The target is a DUF86 domain-containing protein from Oceanospirillales, and the sequence here may be a single domain of it. The binding site is a mostly helical surface that mixes charged side chains with aromatic and aliphatic patches. The binder is a 112-residue nanobody (VHH), numbered sequentially along the chain rather than by an antibody scheme. None of these binders has been made or tested, so all structures and binding outcomes are predictions.

Target sequence: MTSTTILEATEKLDQFIHVLDDLYWESSQMEHKDILHNLARNLTDELIELHKVSIQDGHFKYEPISEQLRTISPQLAWLGDNLSMVARRTRTFSDAQPMVREIQMLIN

Starting nanobody: EVQLVESGGGLVQAGGSLRLSCVASGITIENHRLAWYRQPPGNERDWVATIILVRTRYADSVKGRFTVSRDNAKNTLYLQMNSLEPEDTATYYCWDQQNFIWGQGTLVTVSS

Modelled complex:
């Protein structure tokens, strides 16, 4: 609809990173863990930058801050396509599925 | 060698309090995304709390009773647990997401 605010982006990133942690613990394959780690690390770096923004500015439009954030788009796409193989718990799968798309749109 | 070492667990009566510590060595944990997880006996691990910078998040089951904090000078993560219930009985683990490391855990037993 309209553009996402800094406050909204902060909440979406925080929620998705939490789900990535759950996926990491549930995953049994090192290749999956490596992808989940890279996604979580880059998104956490972005979240840290957003936390430096003044709370008074939280209503402004979000734009990605970290230059490296664009490099994770292929891994996000892979996660979206392979989520059923990564998520062991039905709740984690259900939580993660819409969030992958939301984050893809957020960081483009 | 990079390590996280949990301590402070023990036997406590319901309604009591404990403070868990997680001491990091070989790394600096300032500004890291850190978390506490717990594994109740015979159950899967559950998320308890997360801290990043000054922002904290808690599982619904512990909100208002548990407080996560960090002392950067001591390179230590804490979990203050108040109003403990038998359902809080678990092995508690700290986790540093930035470095992909966790400790060996500390057991908390809450008796009726």
């Amino acid at each position: 609809m309209t553009s996402t605010t800094i406050l909204e982006a902060t909440e979406k990133l925080d929620q998705f990173i939490h789900v990535l942690d759950d996926l990491y613990w549930e995953s049994s394959q090192m290749e999956h863990k490596d992808i989940l780690h890279n996604l979580a690390r880059n998104l956490t770096d972005e979240l840290i930058e957003l936390h430096k923004v003044s709370i008074q500015d939280g209503h402004f439009k979000y734009e990605p801050i970290s230059e490296q954030l664009r490099t994770i788009s292929p891994q996000l796409a892979w996660l979206g396509d392979n989520l059923s193989m990564v998520a062991r718990r039905t709740r984690t799968f259900s939580d993660a599925q819409p969030m992958v798309r939301e984050i893809q749109m957020l960081i483009n | 060698e990079v390590q996280l070492v949990e301590s402070g667990g023990g036997l406590v009566q319901a309604g009591g309090s404990l403070r868990l510590s997680c001491v990091a060595s070989g790394i600096t944990i300032e500004n890291h995304r850190l978390a506490w997880y717990r594994q109740p006996p015979g159950n899967e691990r559950d998320w308890v709390a997360t801290i990043i910078l000054v922002r904290t998040r808690y599982a619904d089951s512990v909100k208002g009773r548990f407080t996560v904090s960090r002392d950067n000078a001591k390179n230590t993560l804490y979990l203050q647990m108040n109003s403990l219930e038998p359902e809080d009985t678990a092995t508690y683990y700290c986790w540093d997401q930035q470095n992909f490391i966790w400790g060996q855990g500390t057991l908390v037993t809450v008796s009726s």

In the starting model, the binder's CDR1 and CDR2 face the target's acidic E11, D14 and D21 and the patch formed by its L47, I48 and H51. CDR3 and part of the framework gather around the target's Y24 and W25, while framework E44 pairs with the target's R88 and R89. Each candidate is made from the running best and compared with it.

Should the binder carry R57Y, its predicted affinity for the target will fall sharply. In CDR2, R57 lies against the target's D14 and forms a salt bridge with it. Tyrosine offers bulk and a hydroxyl but no positive charge, which may be why the variant cannot be placed reliably on the target.

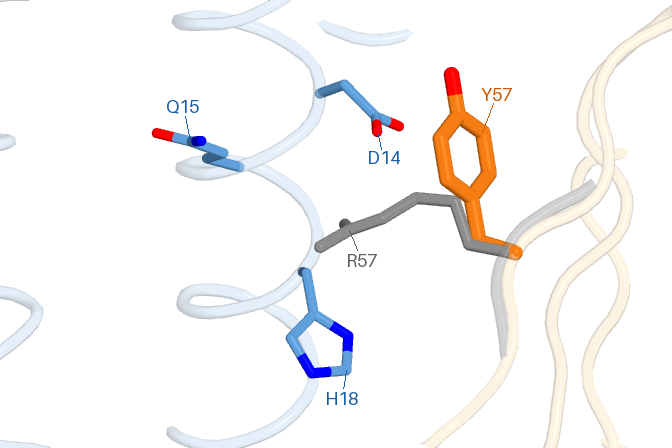
R57Y near the target's D14, Q15 and H18, with the variant laid onto the earlier pose, the old side chain gray, the new one orange and target residues blue. The close-ups each come from a single predicted structure, whose polar contacts are dashed; some don't hold up in repeat predictions, and the text doesn't count them.

Given R57P, the candidate is expected to fall far short of the running best. The same salt bridge to the target's D14 is impossible, and again no trustworthy pose emerges. Proline also restricts the backbone, so charge may be only part of the problem. The starting design stays in place.

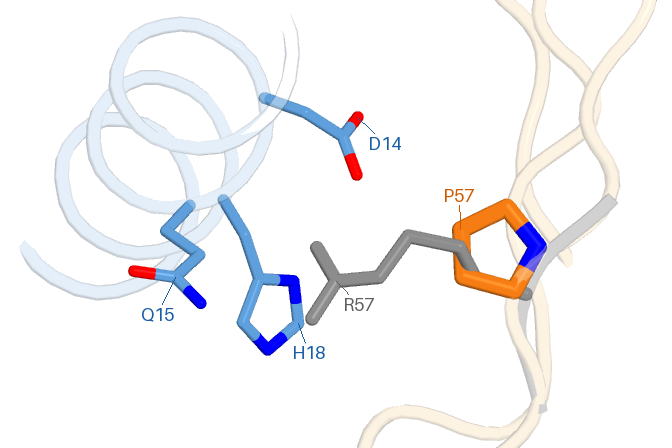
R57P overlaid on the earlier pose, beside the target's D14, Q15 and H18.

For F100S, the predicted effect on binding is favorable. The CDR3 phenylalanine rests against the target's Y24 and H37, whereas serine hydrogen-bonds to Y24. Elsewhere, the binder's R33 gains a salt bridge to the target's D14 and its Q97 meets the target's A40, while its R55 loses the bridge to the target's E11. A polar partner seems to suit this spot better than a plain aromatic ring. F100S is carried forward.

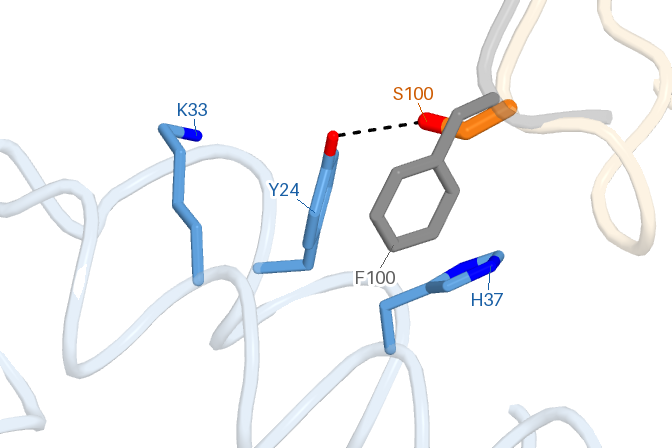
F100S with the target's Y24, K33 and H37.

Introduced into this binder, I52P is a large predicted setback. I52 in CDR2 sits against the target's L47 and I48, and with proline there the complex is no longer modelled with confidence. Proline has no backbone NH and little freedom to rotate, so it may distort the loop as well as remove a hydrophobic contact.

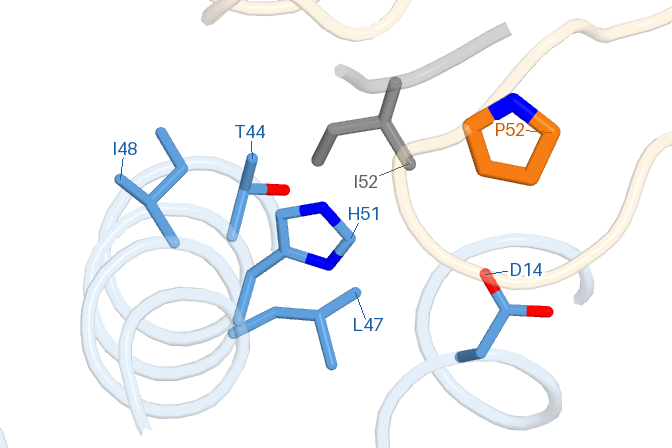
I52P with the target's D14, T44, L47, I48 and H51.

The R33H plus S100T variant is predicted to be neither stronger nor weaker than the running best. R33 in CDR1 bridges to the target's D14 and D21 and lies along its I17 and T44. Histidine instead hydrogen-bonds to D14 and touches D14, I17 and H18. At binder position 100, threonine loses serine's hydrogen bond to the target's Y24 and finds no lasting partner. The binder also adopts a different pose, so the tie says little about either mutation alone, and neither is kept.

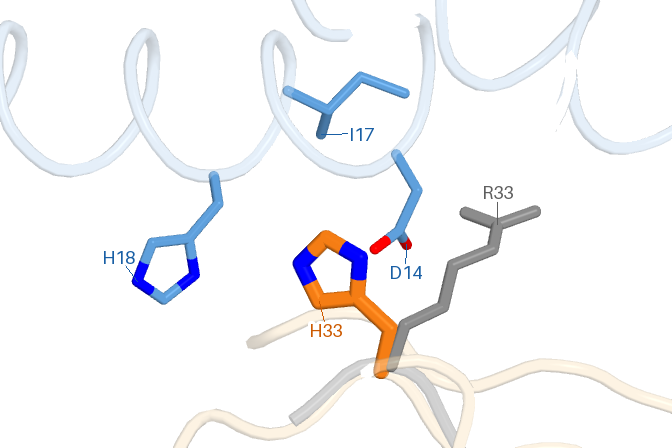
R33H with the target's D14, I17 and H18, the old binder laid onto the new pose.

With I52T and S100R together, the binder's affinity is expected to rise. T52 gives up isoleucine's contacts with the target's L47 and I48 and only grazes its D14. R100 keeps the hydrogen bond to the target's Y24, lies along Y24 and H37, and reaches D34 for a salt bridge. Framework D46 also pairs with the target's R89, and the binder's V54 takes over a contact with the target's H51 as R55 shifts toward the target's D14. Arginine's reach is an appealing explanation, but this candidate cannot divide the credit. Both mutations join the running best.

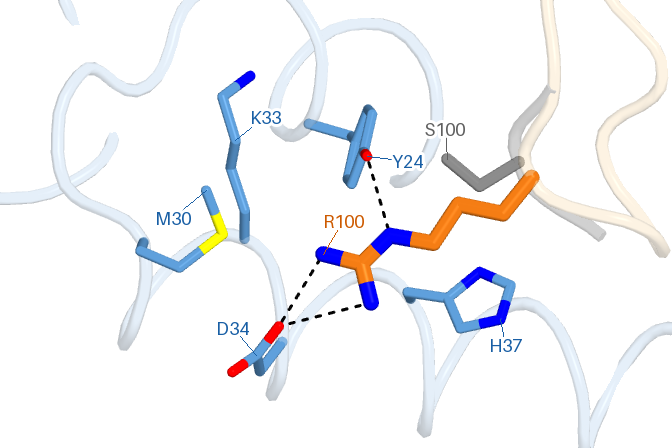
S100R with the target's Y24, M30, K33, D34 and H37.

Given V54D, the variant is expected to surpass the running best. The CDR2 valine touches the target's H51, while aspartate holds no consistent contact, so the residue's own interactions don't explain the gain. Around it, the binder's L53 picks up the target's I48, R55 returns to the target's H51, and R33 lies against the target's T44, though a few other contacts fade. Perhaps the loop settles better with a polar residue here. V54D is kept.

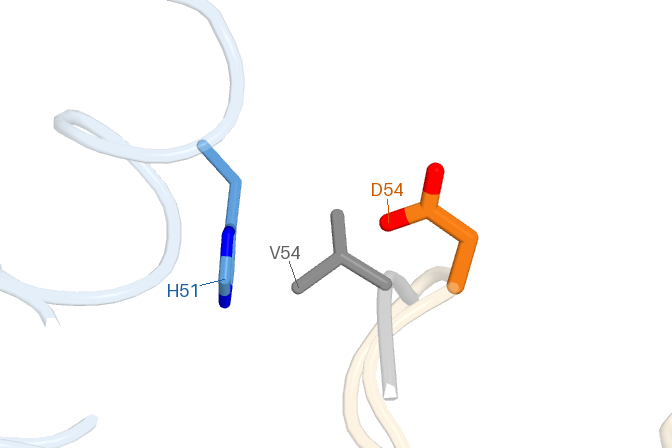
V54D beside the target's H51.

The computed call on R33P is strongly unfavorable. The binder's R33 ties together the target's D14 and D21 while its aliphatic stretch covers I17 and T44. Proline has neither the reach nor a hydrogen-bond donor for those acids, and it may strain CDR1. No dependable pose is found.

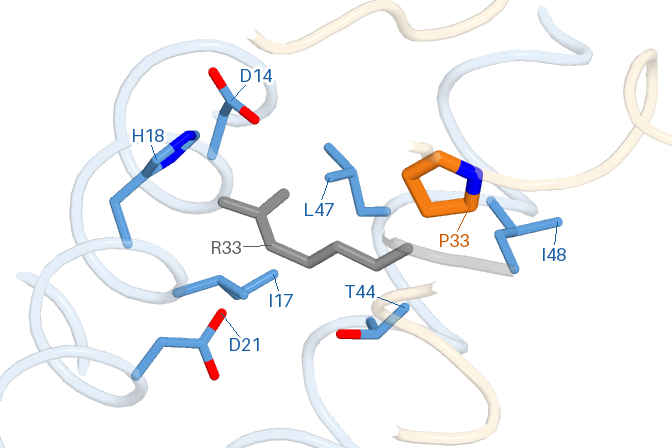
R33P with the target's D14, I17, H18, D21, T44, L47 and I48.

R100N is a predicted setback for binding. Asparagine still touches the target's H37 and hydrogen-bonds to its Y24, but it is shorter, neutral and unable to replace the salt bridge to its D34. Farther off, the binder's E44 loses its bridge to the target's R88, and its Q98 moves from the target's R41 to T44. The result suggests that length and positive charge matter at this position, and R100 stays.

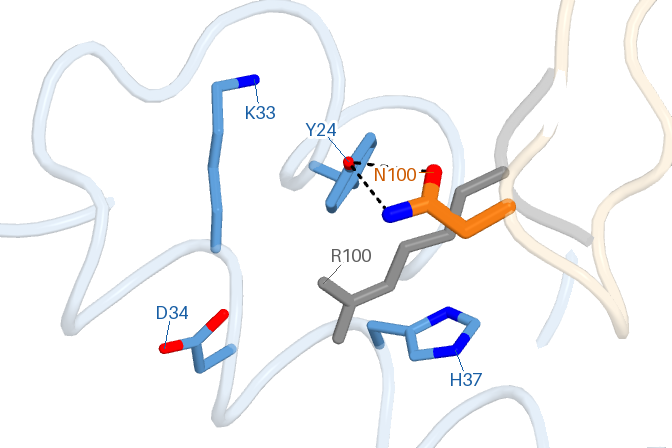
R100N with the target's Y24, K33, D34 and H37.

Built from the running best, the R33F variant is predicted to be a much weaker binder. Its position on the target is uncertain. Phenylalanine could in principle cover the target's I17, but it has nothing to offer D14 or D21. Both arginine and the histidine in the earlier tie can donate hydrogen bonds to an acid, so this position probably needs a polar donor.

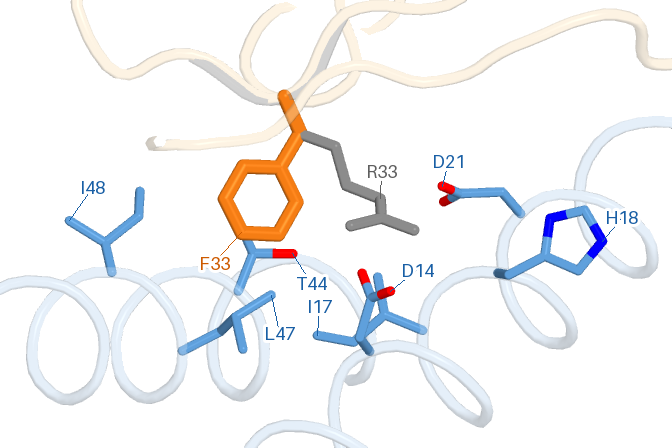
R33F laid onto the earlier pose, among the target's D14, I17, H18, D21, T44, L47 and I48.

Should the binder carry W95M, its modelled affinity will drop steeply. W95 in CDR3 spreads across the target's D21, Y24 and W25, and methionine keeps a stable hold on none of them. Other binder residues let go too: Y37 of the target's W25, R33 of the target's D14, and E44 of the target's R88. A broad, rigid indole apparently seats this aromatic patch in a way that a thin, flexible chain cannot.

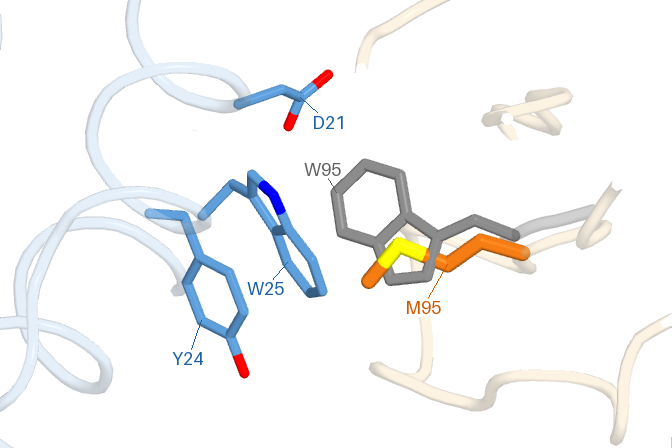
W95M with the target's D21, Y24 and W25.

Given R57L, the candidate is expected to bind far less well than the running best. By now the binder's R57 bridges to both E11 and D14 on the target and also touches its Q15. Leucine would put a hydrocarbon next to those carboxylates, and no convincing pose results. As with tyrosine and proline, the likely common cause is the missing charge.

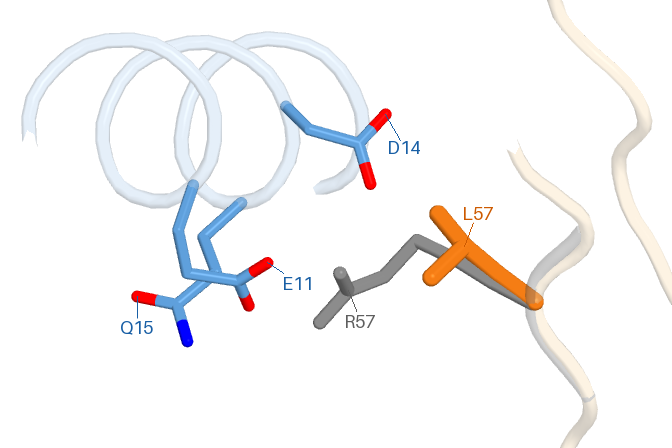
R57L superimposed on the earlier pose, near the target's E11, D14 and Q15.

For R55L combined with R100N, the predicted effect is neutral. In CDR2, R55 only leans on the target's H51, whereas leucine contacts its T10, L47 and H51. N100 engages the target's Y24 but gives up D34 and H37, and the framework's salt bridges to the target's R88 and R89 are lost. Since R100N alone is unfavorable, the tie suggests that leucine makes up the difference. The running best is unchanged.

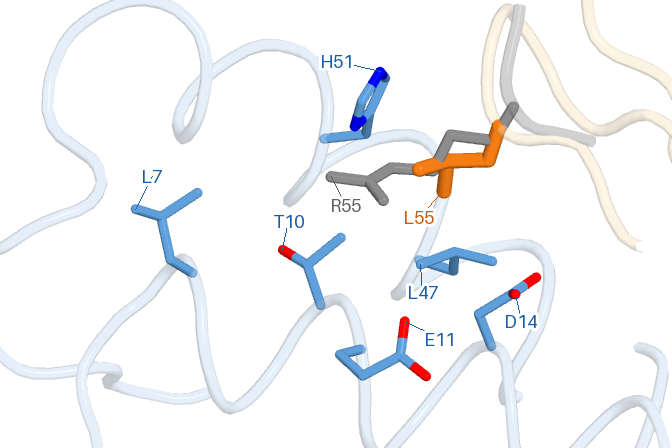
R55L with the target's L7, T10, E11, D14, L47 and H51.

Introduced into the running best, L53R is a major predicted setback. This CDR2 leucine nestles against the target's I48 and H51, and the arginine variant has no well-defined placement. A long, charged side chain probably fits poorly on that largely nonpolar surface, and the target's nearby K52 may add repulsion.

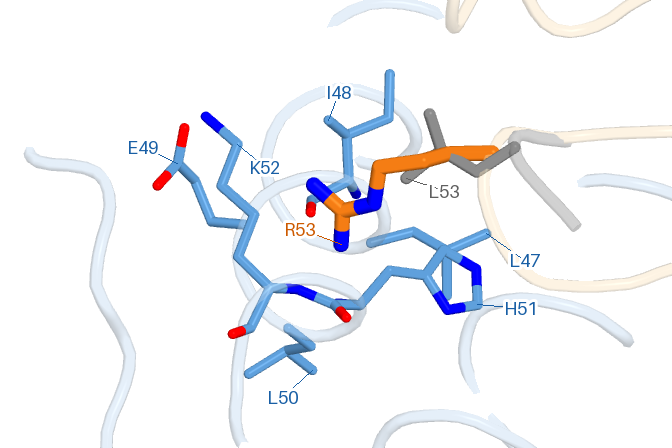
L53R set onto the earlier pose, with the target's L47, I48, E49, L50, H51 and K52.

The R55K variant is predicted to bind about as well as the running best. Lysine rests on the target's H51 just as arginine does, and neither makes a salt bridge. The binder's T52 gains the target's I48, while its Q98 loses the target's R41. Exchanging one long, basic side chain for another seems to change little, and the mutation is not adopted.

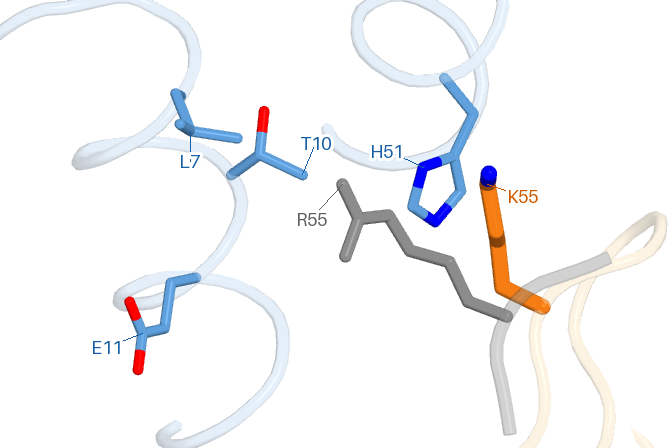
R55K with the target's L7, T10, E11 and H51.

With R55L alone, affinity is expected to rise. Leucine keeps arginine's contact with the target's H51 and adds its L47. The binder's D54 now hydrogen-bonds to that histidine, T52 meets the target's I48, and R100 regains the target's Y24, although framework D46 loses its bridge to the target's R89. Together with the lysine result, this suggests that nonpolar contact is more useful here than positive charge. R55L is kept.

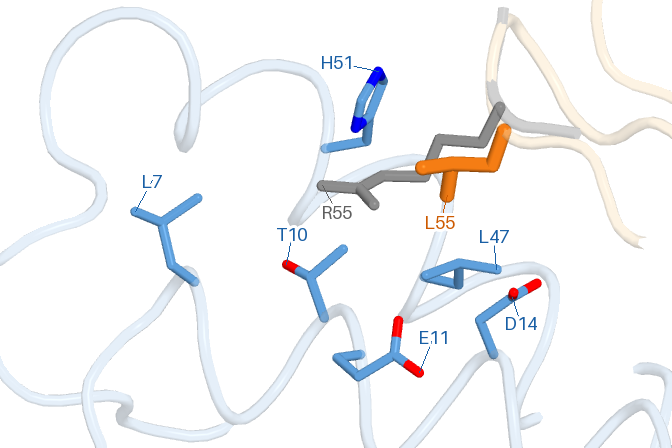
R55L on its own, with the target's L7, T10, E11, D14, L47 and H51.

That candidate is the best overall. It differs from the start by I52T, V54D, R55L and F100R, is predicted to bind far better, and has a confidently modelled interface.

Final nanobody: EVQLVESGGGLVQAGGSLRLSCVASGITIENHRLAWYRQPPGNERDWVATITLDLTRYADSVKGRFTVSRDNAKNTLYLQMNSLEPEDTATYYCWDQQNRIWGQGTLVTVSS

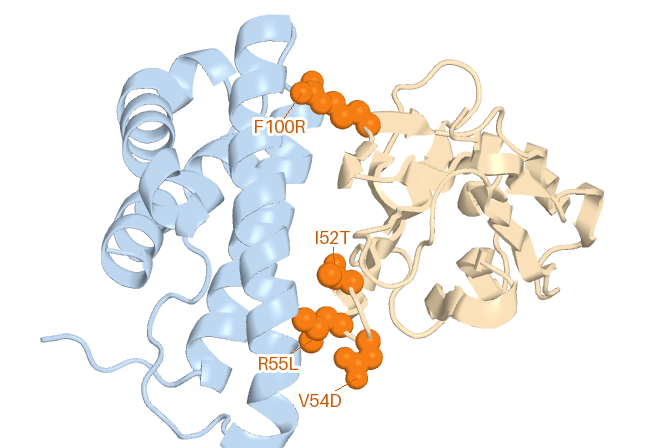
The final complex, with the target pale blue, the binder pale orange and the side chains that differ from the start as orange spheres.

For this target, the predictions favor positive charge where there are acids to receive it: binder R57 at the target's E11 and D14, R33 at its D14 and D21, and R100 at its D34 and H37. They favor a large aromatic, the binder's W95, against the target's Y24 and W25, with framework Y37 and W102 also contacting W25. Over the target's L47, I48 and H51, they prefer leucines at binder positions 53 and 55, with aspartate between them able to hydrogen-bond to the histidine. Threonine is compatible with binder position 52, though it is never assessed alone.

The changes to avoid, on the same computed evidence, are removing the binder's charge at 57 or 100, putting a nonpolar residue at 33, replacing the indole at 95 with a slimmer chain, placing arginine at 53, and introducing proline at 33, 52 or 57.